A proline set partway along a helix marks this site on a putative transcriptional regulator from Pseudomonadota, with several acidic side chains following it along the same face. The binder is a nanobody, numbered sequentially along its chain. All structures and changes in binding described here come from computation, not experiment.

Target: MSKPSVPWCSVSATVDVISGKWKPTILYYLKDQPRRFNELRRLTPYITQRMLTLQLRALENDGIISRTVLGQVPPSVEYAITDRGLTLAPLLDQMGDWGEAYVRRSEEGAAREDATAPTSTAGSAAPRS

Starting nanobody: EVQLVESGGGLVQAGESLRLSCAASGSISGIGAMGWYRQPPGKQREGVAAIYRLDYKVYAESVKGRFAISKANAKNTVYLQMNSLRPEDTAVYYCKVNEDLKRYWGQGTQVTVSS

Co-folded model of the target and the binder:
Amino acid sequence: MSKPSVPWCSVSATVDVISGKWKPTILYYLKDQPRRFNELRRLTPYITQRMLTLQLRALENDGIISRTVLGQVPPSVEYAITDRGLTLAPLLDQMGDWGEAYVRRSEEGAAREDATAPTSTAGSAAPRS
Amino acid sequence: EVQLVESGGGLVQAGESLRLSCAASGSISGIGAMGWYRQPPGKQREGVAAIYRLDYKVYAESVKGRFAISKANAKNTVYLQMNSLRPEDTAVYYCKVNEDLKRYWGQGTQVTVSS
């Protein structure tokens, strides 16, 4: 066979929607509130404008976010998670929970044995009550 | 920084109700999802309920129909109404709030349901 068939996987279908260098990050911001393009740029200064535009377009094409033109001169565009996209929010939260625990366990394995709480931002800054 | 204050826990008998509340204060301009987790004795922390924008609500299967999450936006407060409580609902309940990429946890409030 010159190209073997790959069985369809429902997990892979989800990954296809949210995978991309920056799609999870963009969705993490948009699941909380609508954002204008320039706001997203300020929140993600490490993403080039071209890459941000491409990631947003892919999410829009998949029906996960919507795009609304607010003004034409100067152009002003707002993005918001759709009803369909919002059903991903619990999944994104679980992914974040898993990732935070994973990083904390790795850091605690390197530094200490007292792993009773999430890492430093289990709350945030270190002076404790 | 966001600070969370939980209240409303306590000791109740099976079948009774409790209402938990969690008030967020501090730098709260970007608060999105709010929710409740619980840690039963000797077990891992598990999700109970969450509320997202547009009042999209999710519940763990074990609490559907018995628990209701709600929020008061003017007070930056999330509530968990817990009805028809069972001994297996005994746990420390934690409030969790998302602000952009940051995730904040409360200190927890004990709920004990006796048979």
């Amino acid at each position: 066979m010159s190209k073997p068939s790959v069985p369809w996987c429902s997990v892979s279908a989800t990954v296809d929607v949210i995978s991309g260098k920056w799609k999870p990050t963009i969705l993490y911001y948009l699941k909380d509130q609508p954002r204008r393009f320039n706001e997203l740029r300020r929140l993600t200064p490490y993403i080039t404008q071209r890459m941000l535009t491409l990631q947003l377009r892919a999410l829009e094409n998949d029906g996960i976010i919507s795009r609304t033109v607010l003004g034409q001169v100067p152009p002003s565009v707002e993005y918001a998670i759709t009803d369909r996209g919002l059903t991903l929010a619990p999944l994104l939260d679980q992914m974040g929970d898993w990732g935070e625990a994973y990083v904390r366990r790795s850091e605690e394995g390197a530094a200490r044995e007292d792993a009773t709480a999430p890492t430093s931002t289990a709350g945030s800054a270190a002076p404790r009550s | 920084e966001v600070q969370l204050v939980e209240s409303g826990g306590g000791l109740v008998q099976a079948g009774e109700s409790l209402r938990l509340s969690c008030a967020a204060s501090g730098s709260i301009s970007g608060i999105g999802a709010m929710g409740w987790y619980r840690q039963p004795p000797g077990k891992q922390r598990e999700g109970v309920a969450a509320i997202y924008r547009l009042d999209y609500k999710v519940y763990a299967e074990s609490v559907k129909g018995r628990f209701a999450i709600s929020k008061a936006n003017a007070k930056n407060t999330v509530y968990l109404q817990m009805n028809s409580l069972r001994p297996e609902d005994t746990a420390v309940y934690y409030c969790k709030v998302n602000e952009d990429l940051k995730r904040y946890w409360g200190q927890g409030t004990q709920v004990t349901v006796s048979s």

The nanobody's CDR2 lies over that proline, Pro90, while CDR3 reaches the target's Asp93, Asp97 and Glu100 and a neighboring helix bearing Tyr28 and Tyr29. Each step modifies the incumbent, the best design so far, and is compared with it.

The first step is S29T/R103M. The binder's Ser29, in CDR1, has no lasting contact, while Arg103, in CDR3, hydrogen-bonds to the target's Gly96 backbone and forms salt bridges with Asp97 and Glu100. The predicted effect is negative. The variant cannot be placed reliably; methionine's lack of charge is a plausible cause, though the substitutions are not separated.

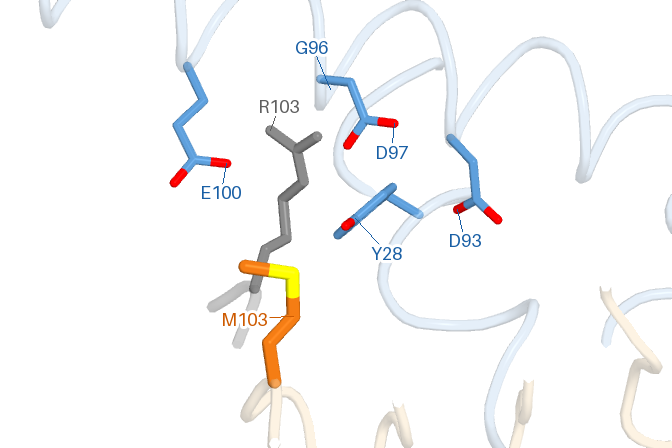
R103M beside target Gly96, Asp97 and Glu100, with the old side chain gray, the new one orange and target residues blue. These views use one predicted model apiece and draw its polar contacts as dashes; a bond that most other predictions lack is treated as absent in the text.

R53K/R103F changes the same arginine along with CDR2's Arg53, which rests against the target's Lys31, Asp32, Pro34 and Leu86. The pair underperforms badly in silico, with no dependable pose. Lysine keeps its position's charge and phenylalanine does not, which casts suspicion on the latter.

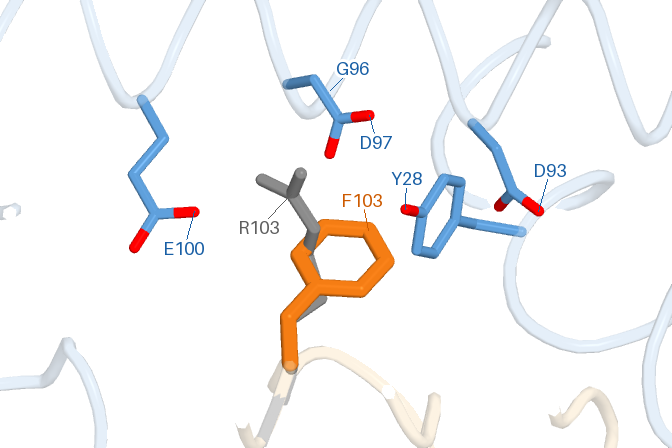
R103F, laid onto the earlier pose, near target Gly96, Asp97 and Glu100.

G32E adds a side chain to a CDR1 glycine that only grazes the target's Asp32. It is predicted to destabilize the complex severely, and no clear binding mode emerges. Crowding, charge repulsion or lost backbone freedom could each be responsible.

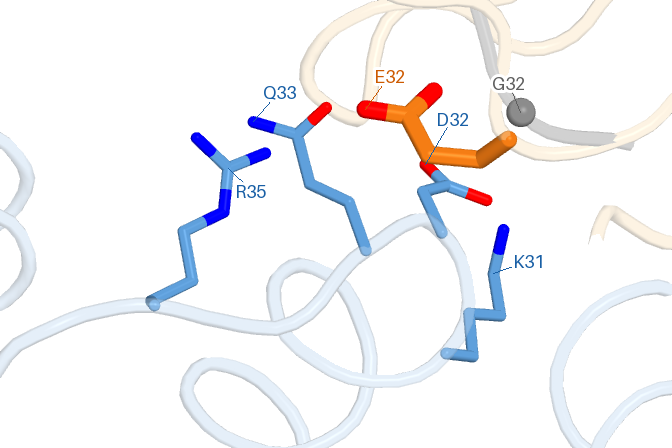
G32E, laid onto the earlier pose, near target Lys31, Asp32 and Arg35.

G32R/R103Q puts the opposite charge at that glycine and neutralizes the arginine bridging to the target's Asp97 and Glu100. The predicted effect is strongly negative, and the placement is uncertain. Both long replacements for Gly32 fare poorly, suggesting limited room, although R103Q confounds this case.

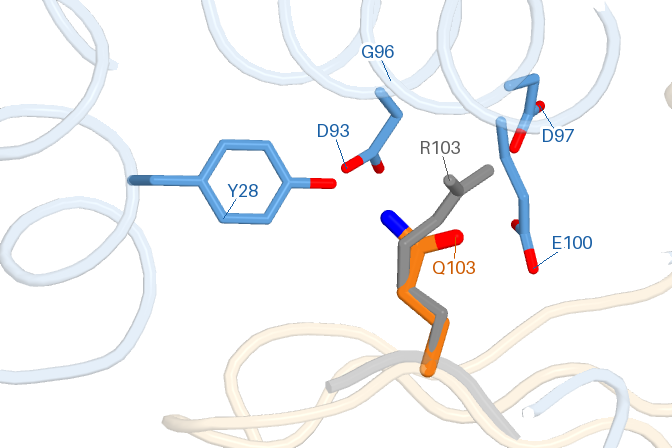
R103Q, laid onto the earlier pose, near target Gly96, Asp97 and Glu100.

Next comes A33S/L54R. In CDR1, Ala33 hydrogen-bonds through its backbone to the target's Asp32; in CDR2, Leu54 touches the target's Leu86. The pair is predicted to stabilize the complex and becomes the incumbent. Ser33 hydrogen-bonds to Asp32, while Arg54 forms a salt bridge with Asp83 and hydrogen bonds to the Ile81 and Thr82 backbone. The binder's Asp100 moves away from the like-charged Asp32, and CDR3 gives up some packing against Tyr28 and Tyr29. The new polar pairings probably outweigh that loss, but neither substitution can take sole credit.

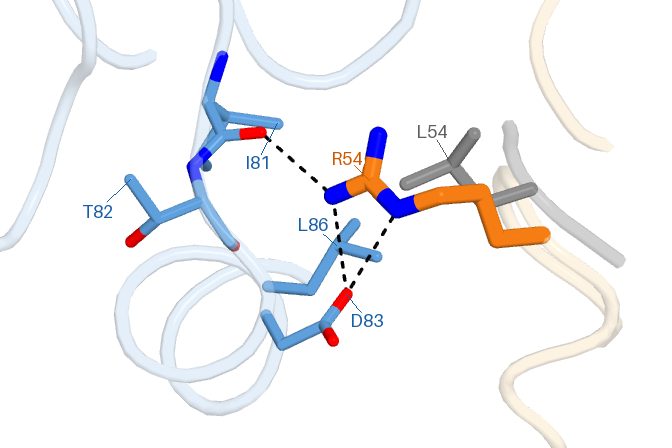
L54R with target Ile81, Thr82, Asp83 and Leu86.

Y52K replaces a CDR2 tyrosine that covers the target's Leu86, Ala89 and Pro90 and hydrogen-bonds to Asp93. In silico, it underperforms by a wide margin. The model finds no convincing pose, perhaps because a thin, charged chain cannot cover this nonpolar patch.

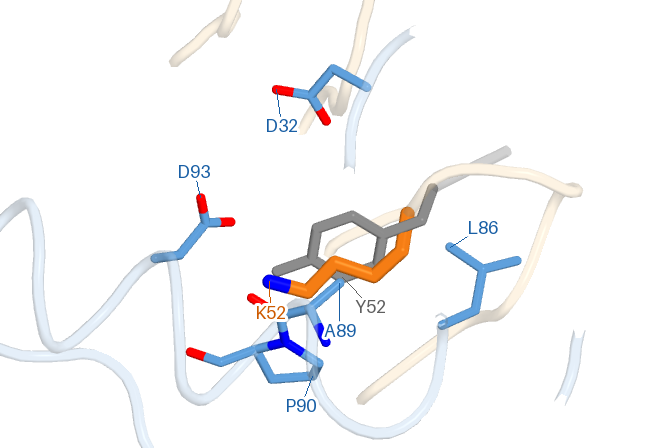
Y52K, laid onto the earlier pose, near target Leu86, Ala89, Pro90 and Asp93.

R54Y exchanges the arginine that holds the target's Asp83 and nearby backbone for an aromatic ring. The predicted effect is negative. Tyr54 leans on Leu86, as leucine did, and the pose shifts, returning the binder's Asp100 to Tyr29 and the like-charged Asp32. With Ser33 still present, this suggests that Arg54's polar contacts matter in their own right.

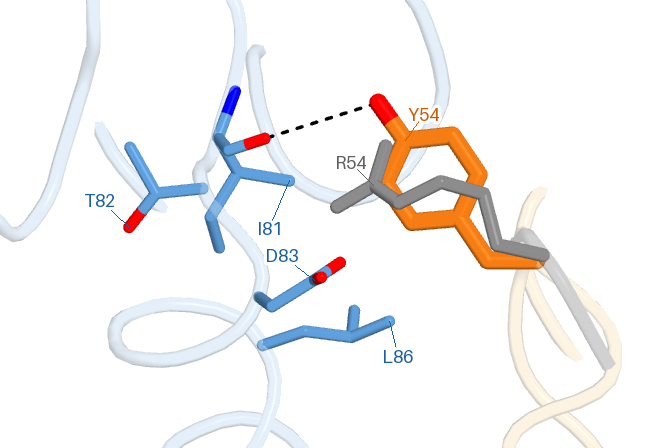
R54Y with target Ile81, Thr82, Asp83 and Leu86.

Y52R returns to the tyrosine over the target's Pro90 and Asp93. A large destabilization is predicted, with no trustworthy pose. Arginine, like lysine, could in principle pair with Asp93, so the ring's fit seems to count for more than complementary charge.

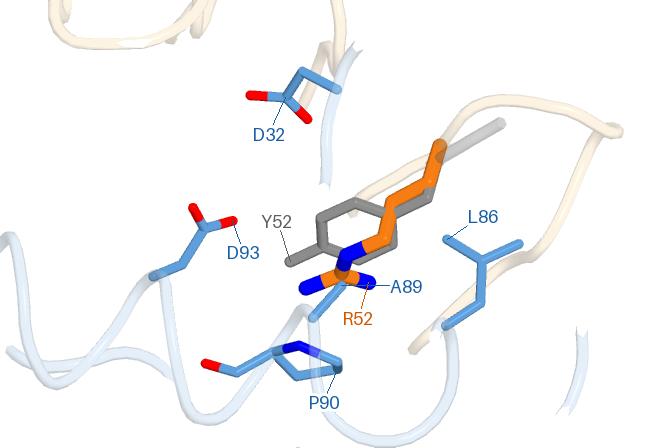
Y52R, laid onto the earlier pose, near target Leu86, Ala89, Pro90 and Asp93.

In Y56F/R103S, CDR2's Tyr56 starts against the target's Leu86, Thr87 and Pro90, and Arg103 holds its salt bridges plus a hydrogen bond to Tyr28. This variant underperforms in silico. Phe56 preserves the packing, whereas Ser103 makes no persistent contact, making the lost arginine the likelier cause.

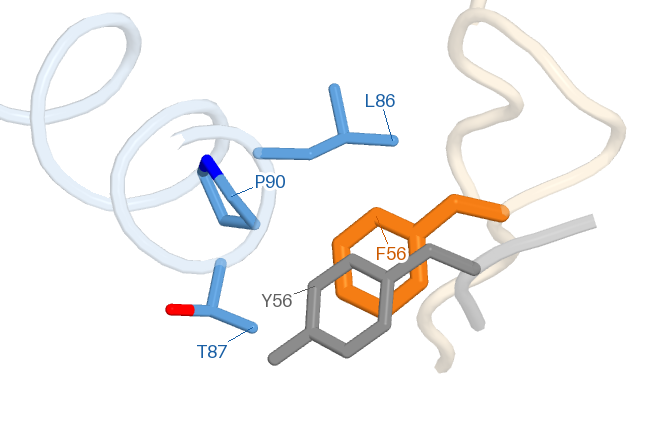
Y56F with target Leu86, Thr87 and Pro90.

V58T/E99Q alters a CDR2 valine touching the target's Pro90 and a CDR3 glutamate without a steady partner. Predicted stability is essentially unchanged, and the incumbent stays. Thr58, similar in shape to valine, still meets Pro90, and Gln99 remains unengaged. A shift in pose adds contacts with the target's Tyr29, Lys31 and Asp32 to no evident benefit.

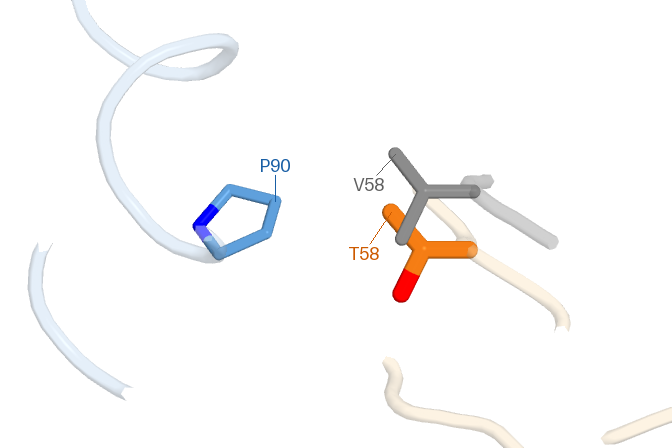
V58T with target Pro90.

Y59F removes the hydroxyl from a CDR2 tyrosine that does not engage the target. The predicted effect is neutral. Phe59 also stays out of the interface, so the substitution has little to act on and is not retained.

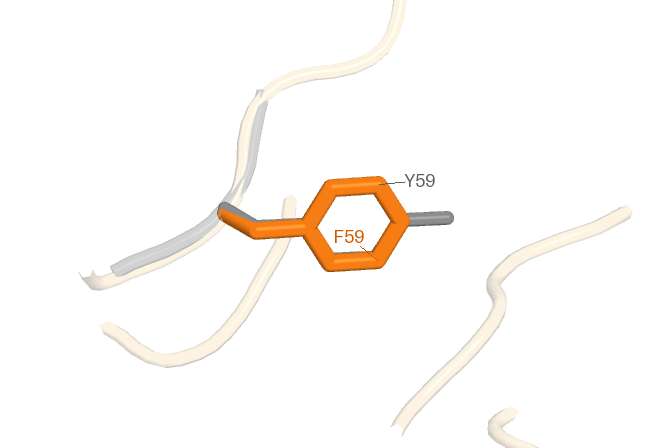
Y59F, with no target residue close enough to be drawn.

Y56T/R103H shortens both the residue against the target's Leu86, Thr87 and Pro90 and the one reaching Asp97 and Glu100. It is predicted to destabilize the complex greatly, leaving the pose unresolved. Threonine offers less surface and histidine is mostly uncharged, so either or both may be at fault.

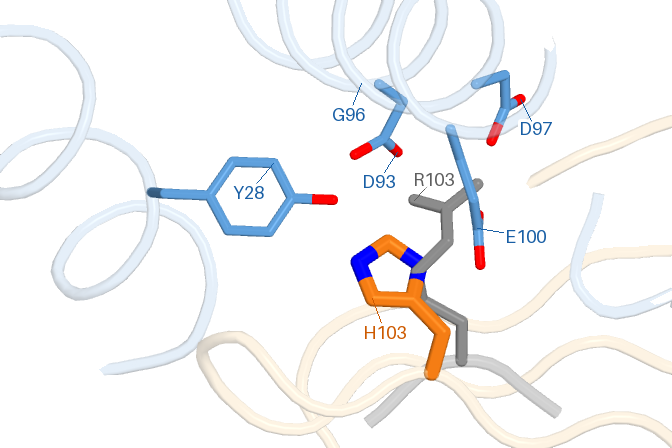
R103H, laid onto the earlier pose, near target Tyr28, Asp97 and Glu100.

V58F/N98D enlarges the valine beside the target's Pro90 and charges a CDR3 asparagine that hydrogen-bonds to Asp93. The pair outperforms the incumbent in silico and replaces it. Phe58 lies against Pro90, and Asp98 forms a salt bridge with the target's Lys31, despite sitting near Asp93. As the pose shifts, the binder's Lys96 switches from Asp97 to Asp93, Ser33 switches from Asp32 to Lys31, and Arg54 loses its bond to Thr82. The gain could come from the larger ring, the rearranged charges or both.

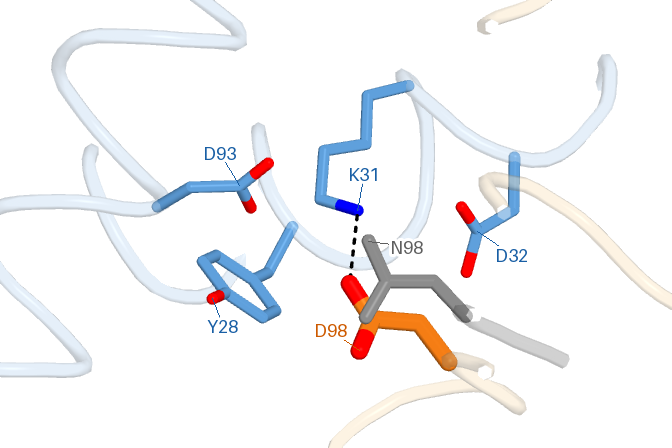
N98D with target Tyr28, Lys31, Asp32 and Asp93.

Y56F now appears alone, at the tyrosine against the target's Leu86, Thr87 and Pro90. Little change is predicted, and tyrosine stays. Phenylalanine touches the same residues, so the hydroxyl seems dispensable.

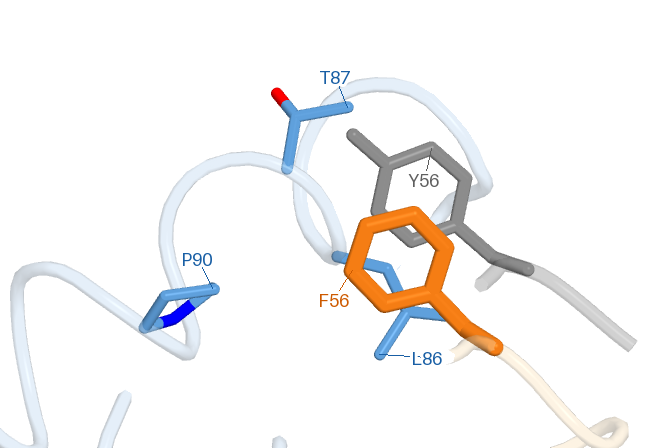
Y56F beside target Leu86, Thr87 and Pro90.

R103S, also alone, removes the arginine that contacts the target's Gly96, Asp97 and Glu100. The substitution is predicted to destabilize the complex. Serine holds none of these partners, and the binder's Lys96 swings back from Asp93 to Asp97. This isolates a cost of losing Arg103 and supports the reading of Y56F/R103S.

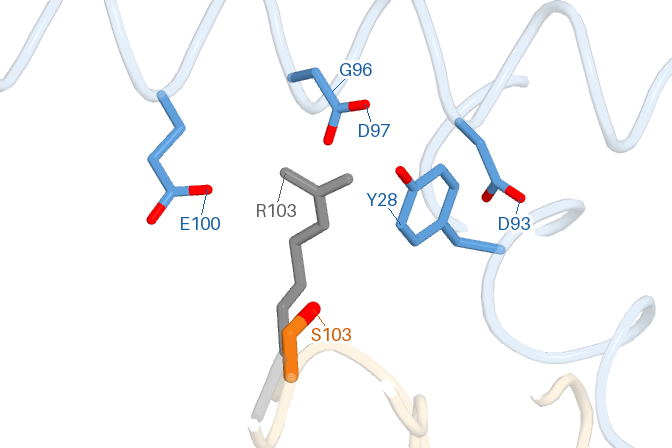
R103S with target Asp93, Gly96, Asp97 and Glu100.

R53G strips away a side chain lying along the target's Lys31, Asp32, Gln33, Pro34 and Leu86. It underperforms in silico. Gly53 makes only a backbone hydrogen bond to Asp32, and neighboring Arg54 loses Ile81 and Asp83. Bulk here may both cover the target and steady CDR2.

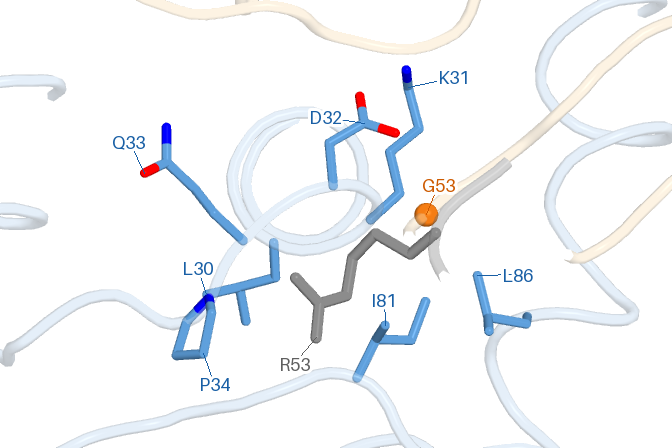
R53G with target Lys31, Asp32, Gln33, Pro34 and Leu86.

R53K gives that arginine's place, along target residues Lys31 to Pro34, to another long cation. The predicted effect is negligible, and the incumbent stands. Lysine keeps the packing except at Pro34, so the guanidinium group appears unnecessary. This also points toward R103F as the problem in the earlier pair, although the background differs.

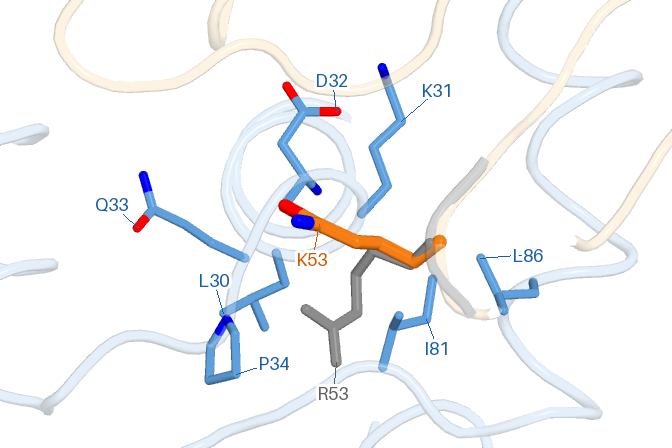
R53K with target Lys31, Asp32, Gln33, Pro34 and Leu86.

R53Y sets an aromatic residue where the arginine meets that same stretch and Leu86. The substitution is predicted to stabilize the complex and is carried forward. Tyr53 nestles against the target's Gln33, Pro34 and Ile81, with a backbone-to-backbone hydrogen bond to Lys31. Elsewhere, the binder's Ser33 regains Asp32, Tyr52 reaches Lys31 and Asp98 hydrogen-bonds to Tyr28, while Tyr56 leaves Pro90. Taken with glycine and lysine, this suggests that the position rewards packing surface more than charge.

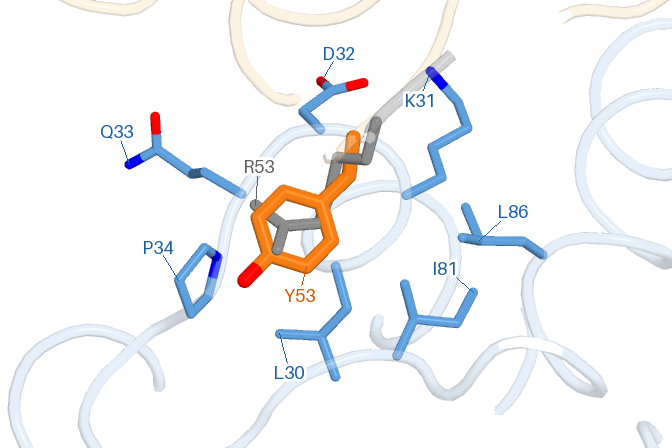
R53Y with target Lys31, Gln33, Pro34 and Ile81.

The best design overall carries A33S/R53Y/L54R/V58F/N98D. It far outperforms the starting nanobody in silico, and its interface is modelled with confidence.

Final nanobody: EVQLVESGGGLVQAGESLRLSCAASGSISGIGSMGWYRQPPGKQREGVAAIYYRDYKFYAESVKGRFAISKANAKNTVYLQMNSLRPEDTAVYYCKVDEDLKRYWGQGTQVTVSS

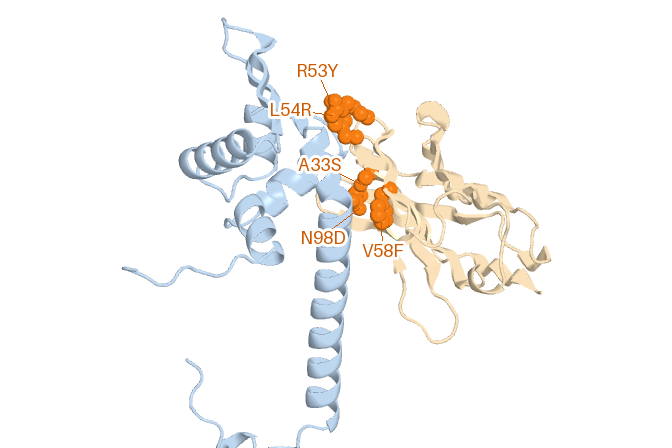
The final complex, with the target pale blue, the binder pale orange and side chains that differ from the start as orange spheres.

For this target, the predictions favor an aromatic CDR2 flanked by well-placed charges. The binder's Tyr52 covers the target's Ala89 and Pro90, Tyr53 fits against Pro34 and Ile81, and either tyrosine or phenylalanine serves at position 56, beside Leu86 and Thr87. Arginine is favored at position 54, for the target's Asp83, and at 103, for Asp97 and Glu100. The binder's Ser33, Phe58 and Asp98 also belong to the preferred set, though each arrived with another substitution. Its Tyr37, Lys96 and Asp100 pair with the target's Asp97, Asp93 and Arg35, respectively, but were never varied, and positions 59 and 99 seem to offer little. The predictions argue against long charged side chains at binder positions 32 and 52, glycine at 53, and giving up either Arg54 or Arg103.